# Reading a nanobody interface, one mutation at a time

The target is the lactose/cellobiose-specific IIB subunit of a phosphotransferase system from Thermoanaerobacteraceae, possibly a single domain of it. The binder is a 117-residue nanobody.

Target sequence: MKIVTICGMGVGTSVIAKMNVENLLKKLNLDGDVQSCDLGSVTSTNADIYVTTKEIYETLPDSIKSKTIQISNFVVMKEVEEALIPVLKK

Starting design: DVQLVESGGGVVQPGGSLRLSCVASGYPLRYFLVGWYRQAPGKEREKVAHIGFQGLTGYADSAKGRFTISRDESKNTVYLQMNSLRPEDTAAYYCRAEDLVSGVNYWGQGTLVTVSS

The predicted pose of the binder on its target:
Amino acid sequence: MKIVTICGMGVGTSVIAKMNVENLLKKLNLDGDVQSCDLGSVTSTNADIYVTTKEIYETLPDSIKSKTIQISNFVVMKEVEEALIPVLKK
Amino acid sequence: DVQLVESGGGVVQPGGSLRLSCVASGYPLRYFLVGWYRQAPGKEREKVAHIGFQGLTGYADSAKGRFTISRDESKNTVYLQMNSLRPEDTAAYYCRAEDLVSGVNYWGQGTLVTVSS
Repeated sequence: MKIVTICGMGVGTSVIAKMNVENLLKKLNLDGDVQSCDLGSVTSTNADIYVTTKEIYETLPDSIKSKTIQISNFVVMKEVEEALIPVLKK
Repeated sequence: DVQLVESGGGVVQPGGSLRLSCVASGYPLRYFLVGWYRQAPGKEREKVAHIGFQGLTGYADSAKGRFTISRDESKNTVYLQMNSLRPEDTAAYYCRAEDLVSGVNYWGQGTLVTVSS
């Protein structure tokens, strides 16, 4: 599976979000590829699931929005876990 | 695992309305990409509508303005409200829950909609 984290401001936040998702996959013993991208590059990506914040979500194309999970603060590991575990561990 | 049961189909006159239900068991539907599909005799199955993780809806051109997909998380149910029905809407209607993580698709057995005068 492929997951893309989307950040519209600064590259550091997207990288931290990528690391949190990667750490969650390892914690759950799941295989997956996690990439980060900025908002300007999102339409050229191809992912199974996208992860972003509320503000960025509202700006996404509808085709991407339908596969996107909003997290209030994706640099906070507990928020990443609460949002993604129900999607990742069915 | 996940099981889907559609209901609400029947025979209706042109211009009528029907509400289809897709009840899921095994896992909450909000964590799937859920859609309604239909297949008329002799035709390929086609998407009618979908609803995403955050509730964003999308529709096929043939359904826009007439059909509404919605989700009730408390009942683990996705609905298709069909208004202004036409004879060309006659088909078996299927609910699909797509697990975007595993790539597995869950389908119901379908519910028949017949629109005839």

Residues are numbered sequentially along each chain, without an antibody numbering scheme. All structures and binding changes here come from computer prediction, and none is a laboratory measurement.

The starting design engages the target with all three binding loops. In CDR1, Tyr27, Tyr31 and Phe32 gather around the target's Pro86, Val87 and Lys90. In CDR2, Phe53 rests on the target's Lys67 and Ile69, Gln54 on Tyr57 and Gln70, and Leu56 on Asp62 and Lys65. In CDR3, Asp99 pairs with the target's Lys90, Leu100 meets Ile49 and Lys67, and Val101 meets Met1, Val87 and Leu88.

Each variant adds one mutation to the incumbent, the best design so far, and is compared with it.

## Variant 1: Q54E

The binder's Gln54, in CDR2, lies against the target's Tyr57 and Gln70. What happens when its amide becomes a carboxylate?

Prediction: Binding is expected to weaken sharply, and the starting design stays. The variant has no reliable pose. Glutamate keeps glutamine's shape but adds a charge and loses a hydrogen-bond donor, which may be costly with the loop in this arrangement.

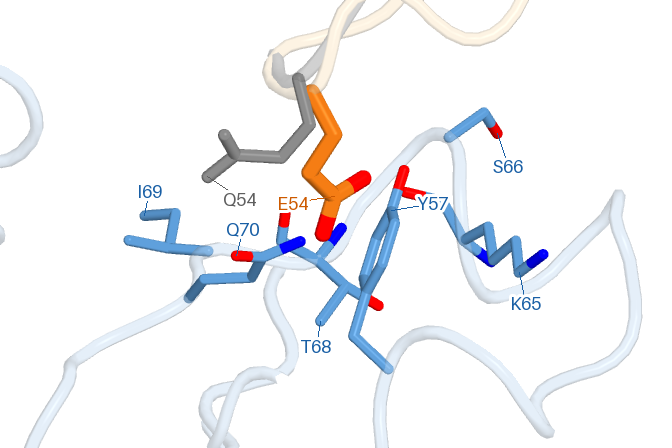
Q54E laid onto the earlier pose near the target's Tyr57, Ile69 and Gln70, with the old side chain gray, the new one orange and target residues blue. Here and below, any dashes link polar atoms that lie close in one sampled model; the discussion ignores those that don't recur across predictions.

## Variant 2: Y27W

Tyr27, in CDR1, hydrogen-bonds to the backbone of the target's Pro86 and touches Pro86 and Lys90. How does tryptophan compare?

Prediction: Predicted affinity falls, so Tyr27 is kept. No dependable pose emerges. The larger ring probably cannot place a hydrogen-bond donor where tyrosine holds its hydroxyl.

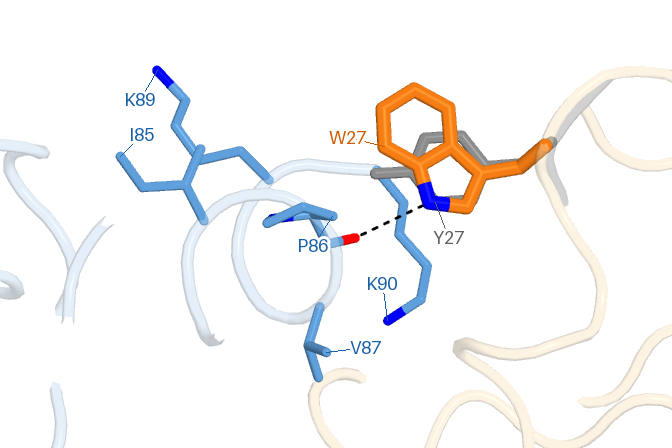
Y27W beside the target's Pro86, Val87 and Lys90.

## Variant 3: L56G

Leu56, in CDR2, leans on the target's Asp62 and Lys65. What does removing the side chain do?

Prediction: The mutation is predicted to improve binding, and this variant becomes the incumbent. Gly56 only grazes the target's Tyr57, Lys65 and Ser66. The binder's Gln54 leaves Tyr57 for Ile69 and gains a hydrogen bond to the Gln70 backbone, while Phe53 reaches Val87. Greasy leucine may be a poor match for two charged neighbours, and the loop seems to resettle without it.

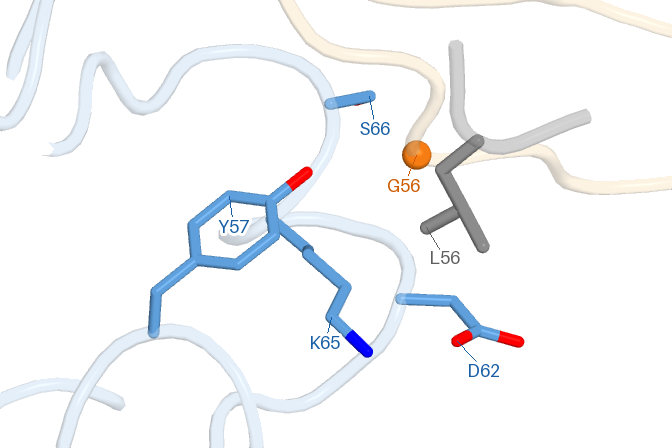
L56G near the target's Tyr57, Asp62, Lys65 and Ser66.

## Variant 4: V34T

The binder's Val34, at the end of CDR1, has no consistent contact with the target. Does a hydroxyl in place of one methyl group matter?

Prediction: Computed affinity is essentially unchanged, and the mutation is not retained. Thr34 also stays clear of the target, and its similar shape probably leaves the loop undisturbed.

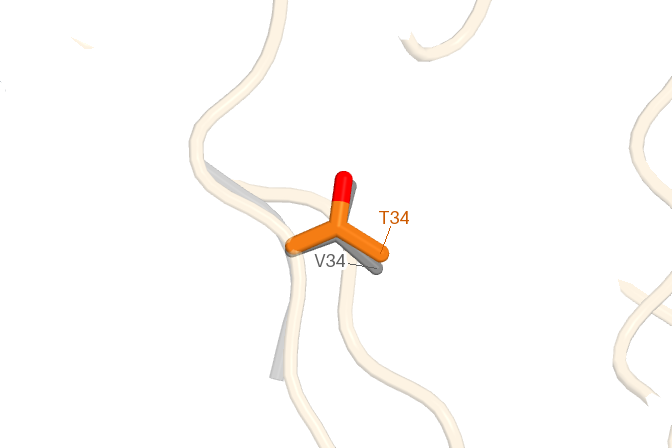
V34T, with no target residue close enough to draw.

## Variant 5: Y31N

Tyr31, in CDR1, covers the target's Pro86 and Val87, and its backbone hydrogen-bonds to Lys90. What follows from a change to asparagine?

Prediction: Y31N is predicted to impair binding severely and is dropped. Its placement on the target is uncertain. A short polar side chain likely cannot replace a broad ring over these nonpolar residues.

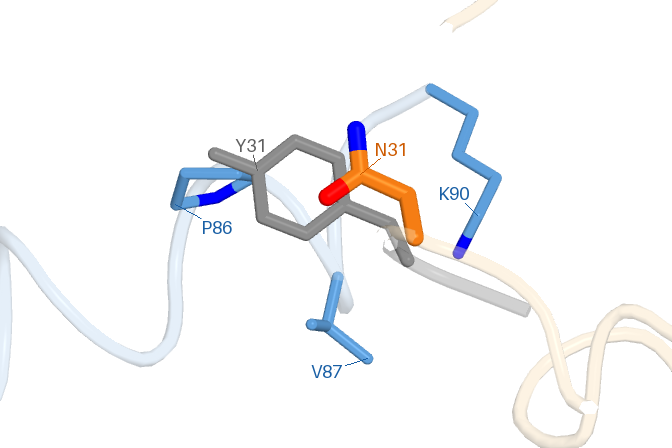
Y31N beside the target's Pro86, Val87 and Lys90.

## Variant 6: V101I

Val101, in CDR3, sits in a hydrophobic patch formed by the target's Met1, Val87 and Leu88. What does one more carbon bring?

Prediction: Modelled binding holds about level, and valine stays. Ile101 keeps the same partners and also reaches the target's Ile49. The patch appears to have room for it, but an added contact need not be an advantage.

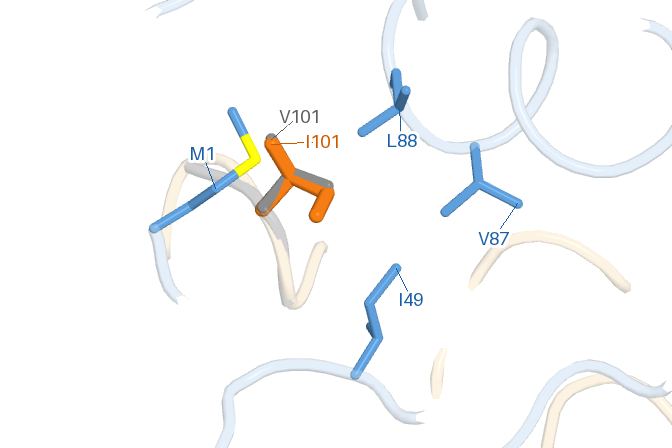
V101I among the target's Met1, Ile49, Val87 and Leu88.

## Variant 7: D99N

Asp99, in CDR3, lies against the target's Lys90 and forms a salt bridge with it. How does neutral asparagine fare?

Prediction: Predicted affinity falls steeply, so Asp99 remains. Asn99 hydrogen-bonds to the backbone of the target's Val87 and Lys90, but the salt bridge is gone. The binder's Tyr31 loses its bond to Lys90, Gln54 leaves Ile69, and Val101 trades Val87 for Ile49. The charge pair probably helps hold the surrounding interface in register.

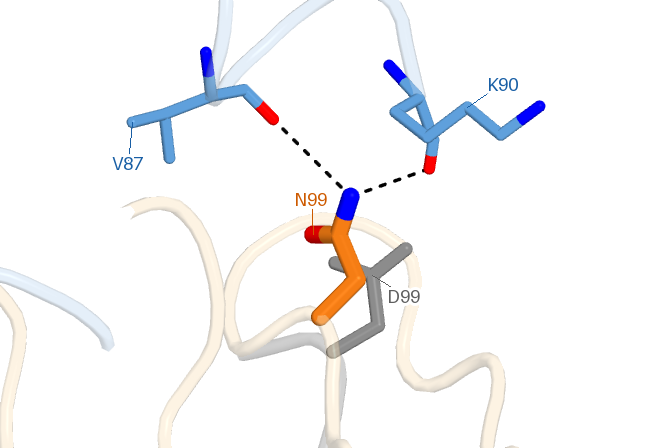
D99N beside the target's Val87 and Lys90.

## Variant 8: G56Q

The incumbent's Gly56 just brushes the target's Tyr57, Lys65 and Ser66. What is the effect of a long polar side chain here?

Prediction: No clear change in binding is predicted, and glycine is kept. Gln56 touches the target's Asp62 and Lys65, as leucine did. The binder's Gln54 returns to Tyr57, giving up Ile69 and its bond to the Gln70 backbone. Since glutamine does about as well as glycine, leucine's drawback may be its hydrophobicity more than its size.

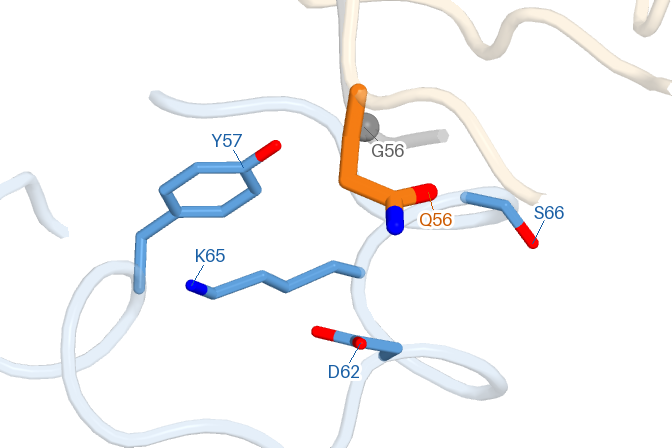
G56Q near the target's Tyr57, Asp62, Lys65 and Ser66.

## Variant 9: Y27F

In the incumbent, Tyr27 bonds to the backbone of the target's Pro86 and touches Lys90. What happens if the ring stays and the hydroxyl goes?

Prediction: A large loss of affinity is predicted, and the incumbent stands. The variant cannot be placed with confidence. Because only the hydroxyl differs, its hydrogen bond to Pro86 is the likely missing piece.

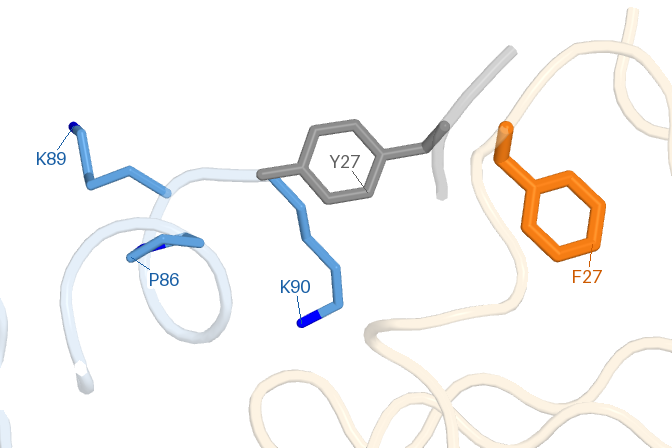
Y27F near the target's Pro86, Lys89 and Lys90.

## Variant 10: V101E

The binder's Val101 contacts the target's Met1, Val87 and Leu88. How does glutamate do in its place?

Prediction: This mutation is predicted to impair binding greatly and is set aside. There is no trustworthy pose. Burying a carboxylate among nonpolar side chains would strip away its water with little in return.

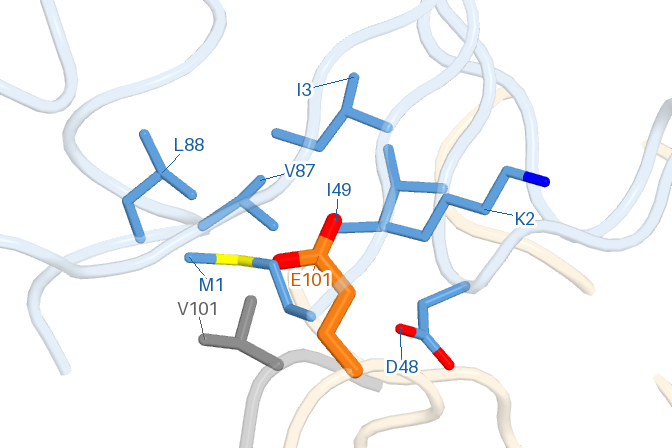
V101E laid onto the earlier pose near the target's Met1, Ile49, Val87 and Leu88.

## Variant 11: L33T

Leu33, in CDR1, makes only glancing contact with the target's Ser66 and Lys67. What does the smaller, more polar threonine do?

Prediction: Computed affinity drops heavily, so leucine stays. No reliable pose is found, and such light contacts do not explain the result. Leu33 may support the shape of the binder's own loops.

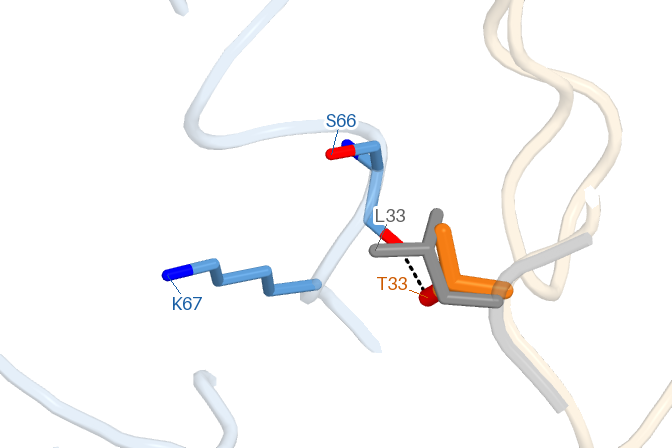
L33T near the target's Ser66 and Lys67.

## Variant 12: T57I

The binder's Thr57, in CDR2, skims the target's Asp62. Does isoleucine make a difference?

Prediction: Binding is expected to stay much the same, and the mutation is not carried forward. Ile57 is equally marginal to the interface, which probably explains the tolerance. Nearby, the backbone of the binder's Gln54 gains a hydrogen bond to the target's Tyr57, while its contact with Ile69 is lost.

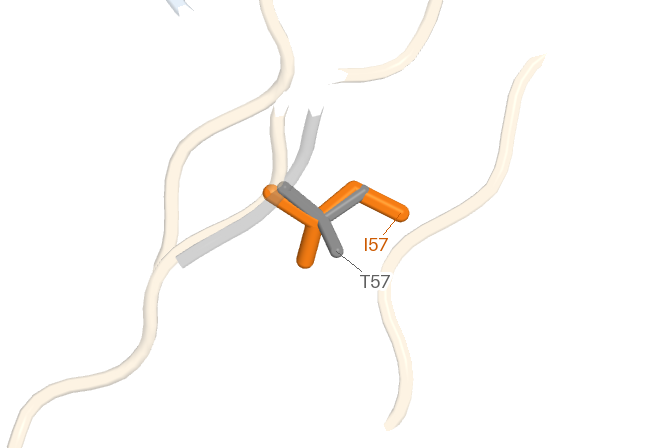
T57I, with no target residue close enough to draw.

## Variant 13: V101D

Val101 rests on the target's Met1, Val87 and Leu88. What about aspartate, which is closer to valine in size than glutamate is?

Prediction: Predicted affinity falls by a wide margin, and valine is retained. The pose is again uncertain. Both acids fare badly while isoleucine is tolerated, which points to charge, more than length, as the problem.

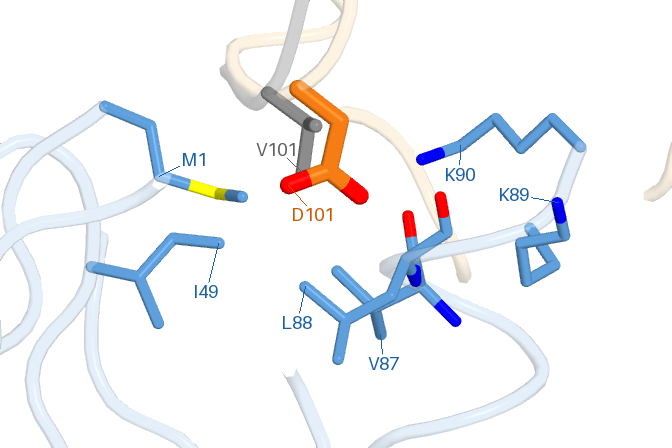
V101D laid onto the earlier pose near the target's Met1, Ile49, Val87 and Leu88.

## Variant 14: L100Y

Leu100, in CDR3, lies along the target's Lys67. What comes of putting tyrosine there?

Prediction: The change is predicted to impair binding badly and is discarded. No convincing pose results. A long, rigid ring may not fit the space that leucine occupies.

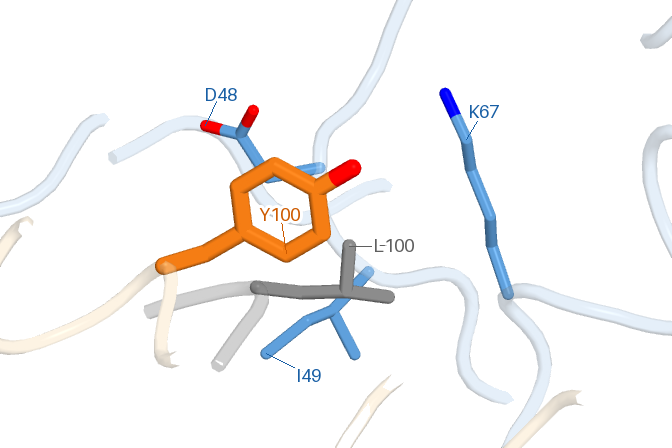
L100Y near the target's Asp48, Ile49 and Lys67.

## Variant 15: Q54E

With Gly56 in place, the binder's Gln54 touches the target's Ile69 and Gln70 and hydrogen-bonds to the Gln70 backbone. How does glutamate fare in this setting?

Prediction: Predicted affinity rises, making this variant the incumbent. Glu54 keeps those interactions and adds contact with the target's Tyr57. The same mutation scores very poorly in the model alongside Leu56, so its effect depends on position 56. Glycine may let the loop present the carboxylate to the backbone of the target's strand.

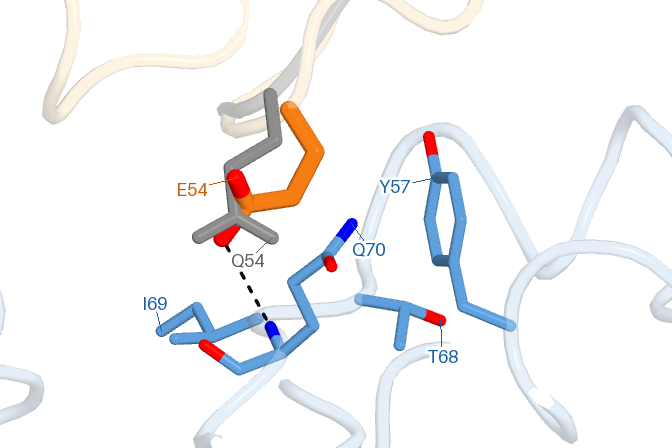
Q54E beside the target's Tyr57, Thr68, Ile69 and Gln70.

## Variant 16: Y27L

In the incumbent, Tyr27 bonds to the backbone of the target's Pro86 and contacts Pro86 and Lys90. How does aliphatic leucine compare?

Prediction: Modelled binding weakens drastically, and tyrosine stays. The variant has no dependable pose. Like tryptophan and phenylalanine, leucine lacks the hydroxyl that seems to secure this loop.

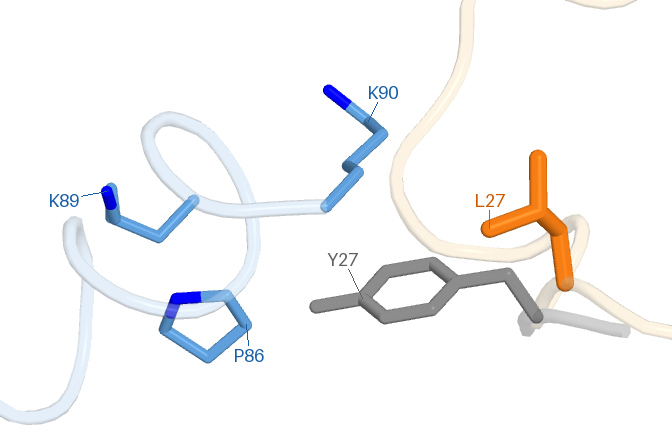
Y27L laid onto the earlier pose near the target's Pro86, Lys89 and Lys90.

## The final design

The best design overall is variant 15, which carries L56G and Q54E.

Final sequence: DVQLVESGGGVVQPGGSLRLSCVASGYPLRYFLVGWYRQAPGKEREKVAHIGFEGGTGYADSAKGRFTISRDESKNTVYLQMNSLRPEDTAAYYCRAEDLVSGVNYWGQGTLVTVSS

It is predicted to bind far better than the start, with a confidently modelled interface. CDR1 and CDR3 keep their starting contacts, and the differences lie in CDR2. Besides the Glu54 interactions, the binder's His50 hydrogen-bonds to the target's Ser66, and the Gly56 backbone to Tyr57. Phe53 now spreads over the target's Ile49, Lys67, Thr68, Ile69 and Val87.

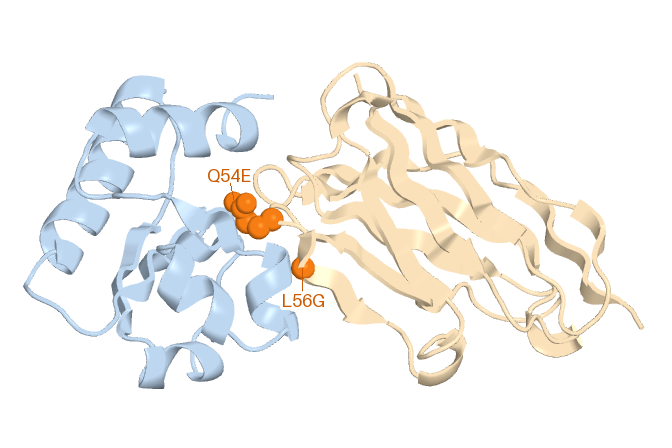
The whole final complex, with the target pale blue, the binder pale orange and the side chains that differ from the start as orange spheres.

## What this target wants from a binder

Around the target's Pro86, Val87 and Lys90, the predictions favor tyrosine at binder position 27 for its hydrogen bond, a broad ring at 31 and aspartate at 99 for the salt bridge. Against Met1, Val87 and Leu88, they favor valine or isoleucine at 101. Leucine is preferred to tyrosine at 100 and to threonine at 33. Phe53 is well engaged, though never varied.

Near the target's Asp62 and Lys65, the predictions favor glycine or glutamine over leucine at binder position 56. With glycine there, glutamate at 54 is favored against Ile69 and Gln70. Binder positions 34 and 57 tolerate the changes tried, without gain.

The predictions argue against losing the hydroxyl at 27, placing a small polar residue at 31, neutralizing 99, putting an acid at 101, or combining Glu54 with Leu56.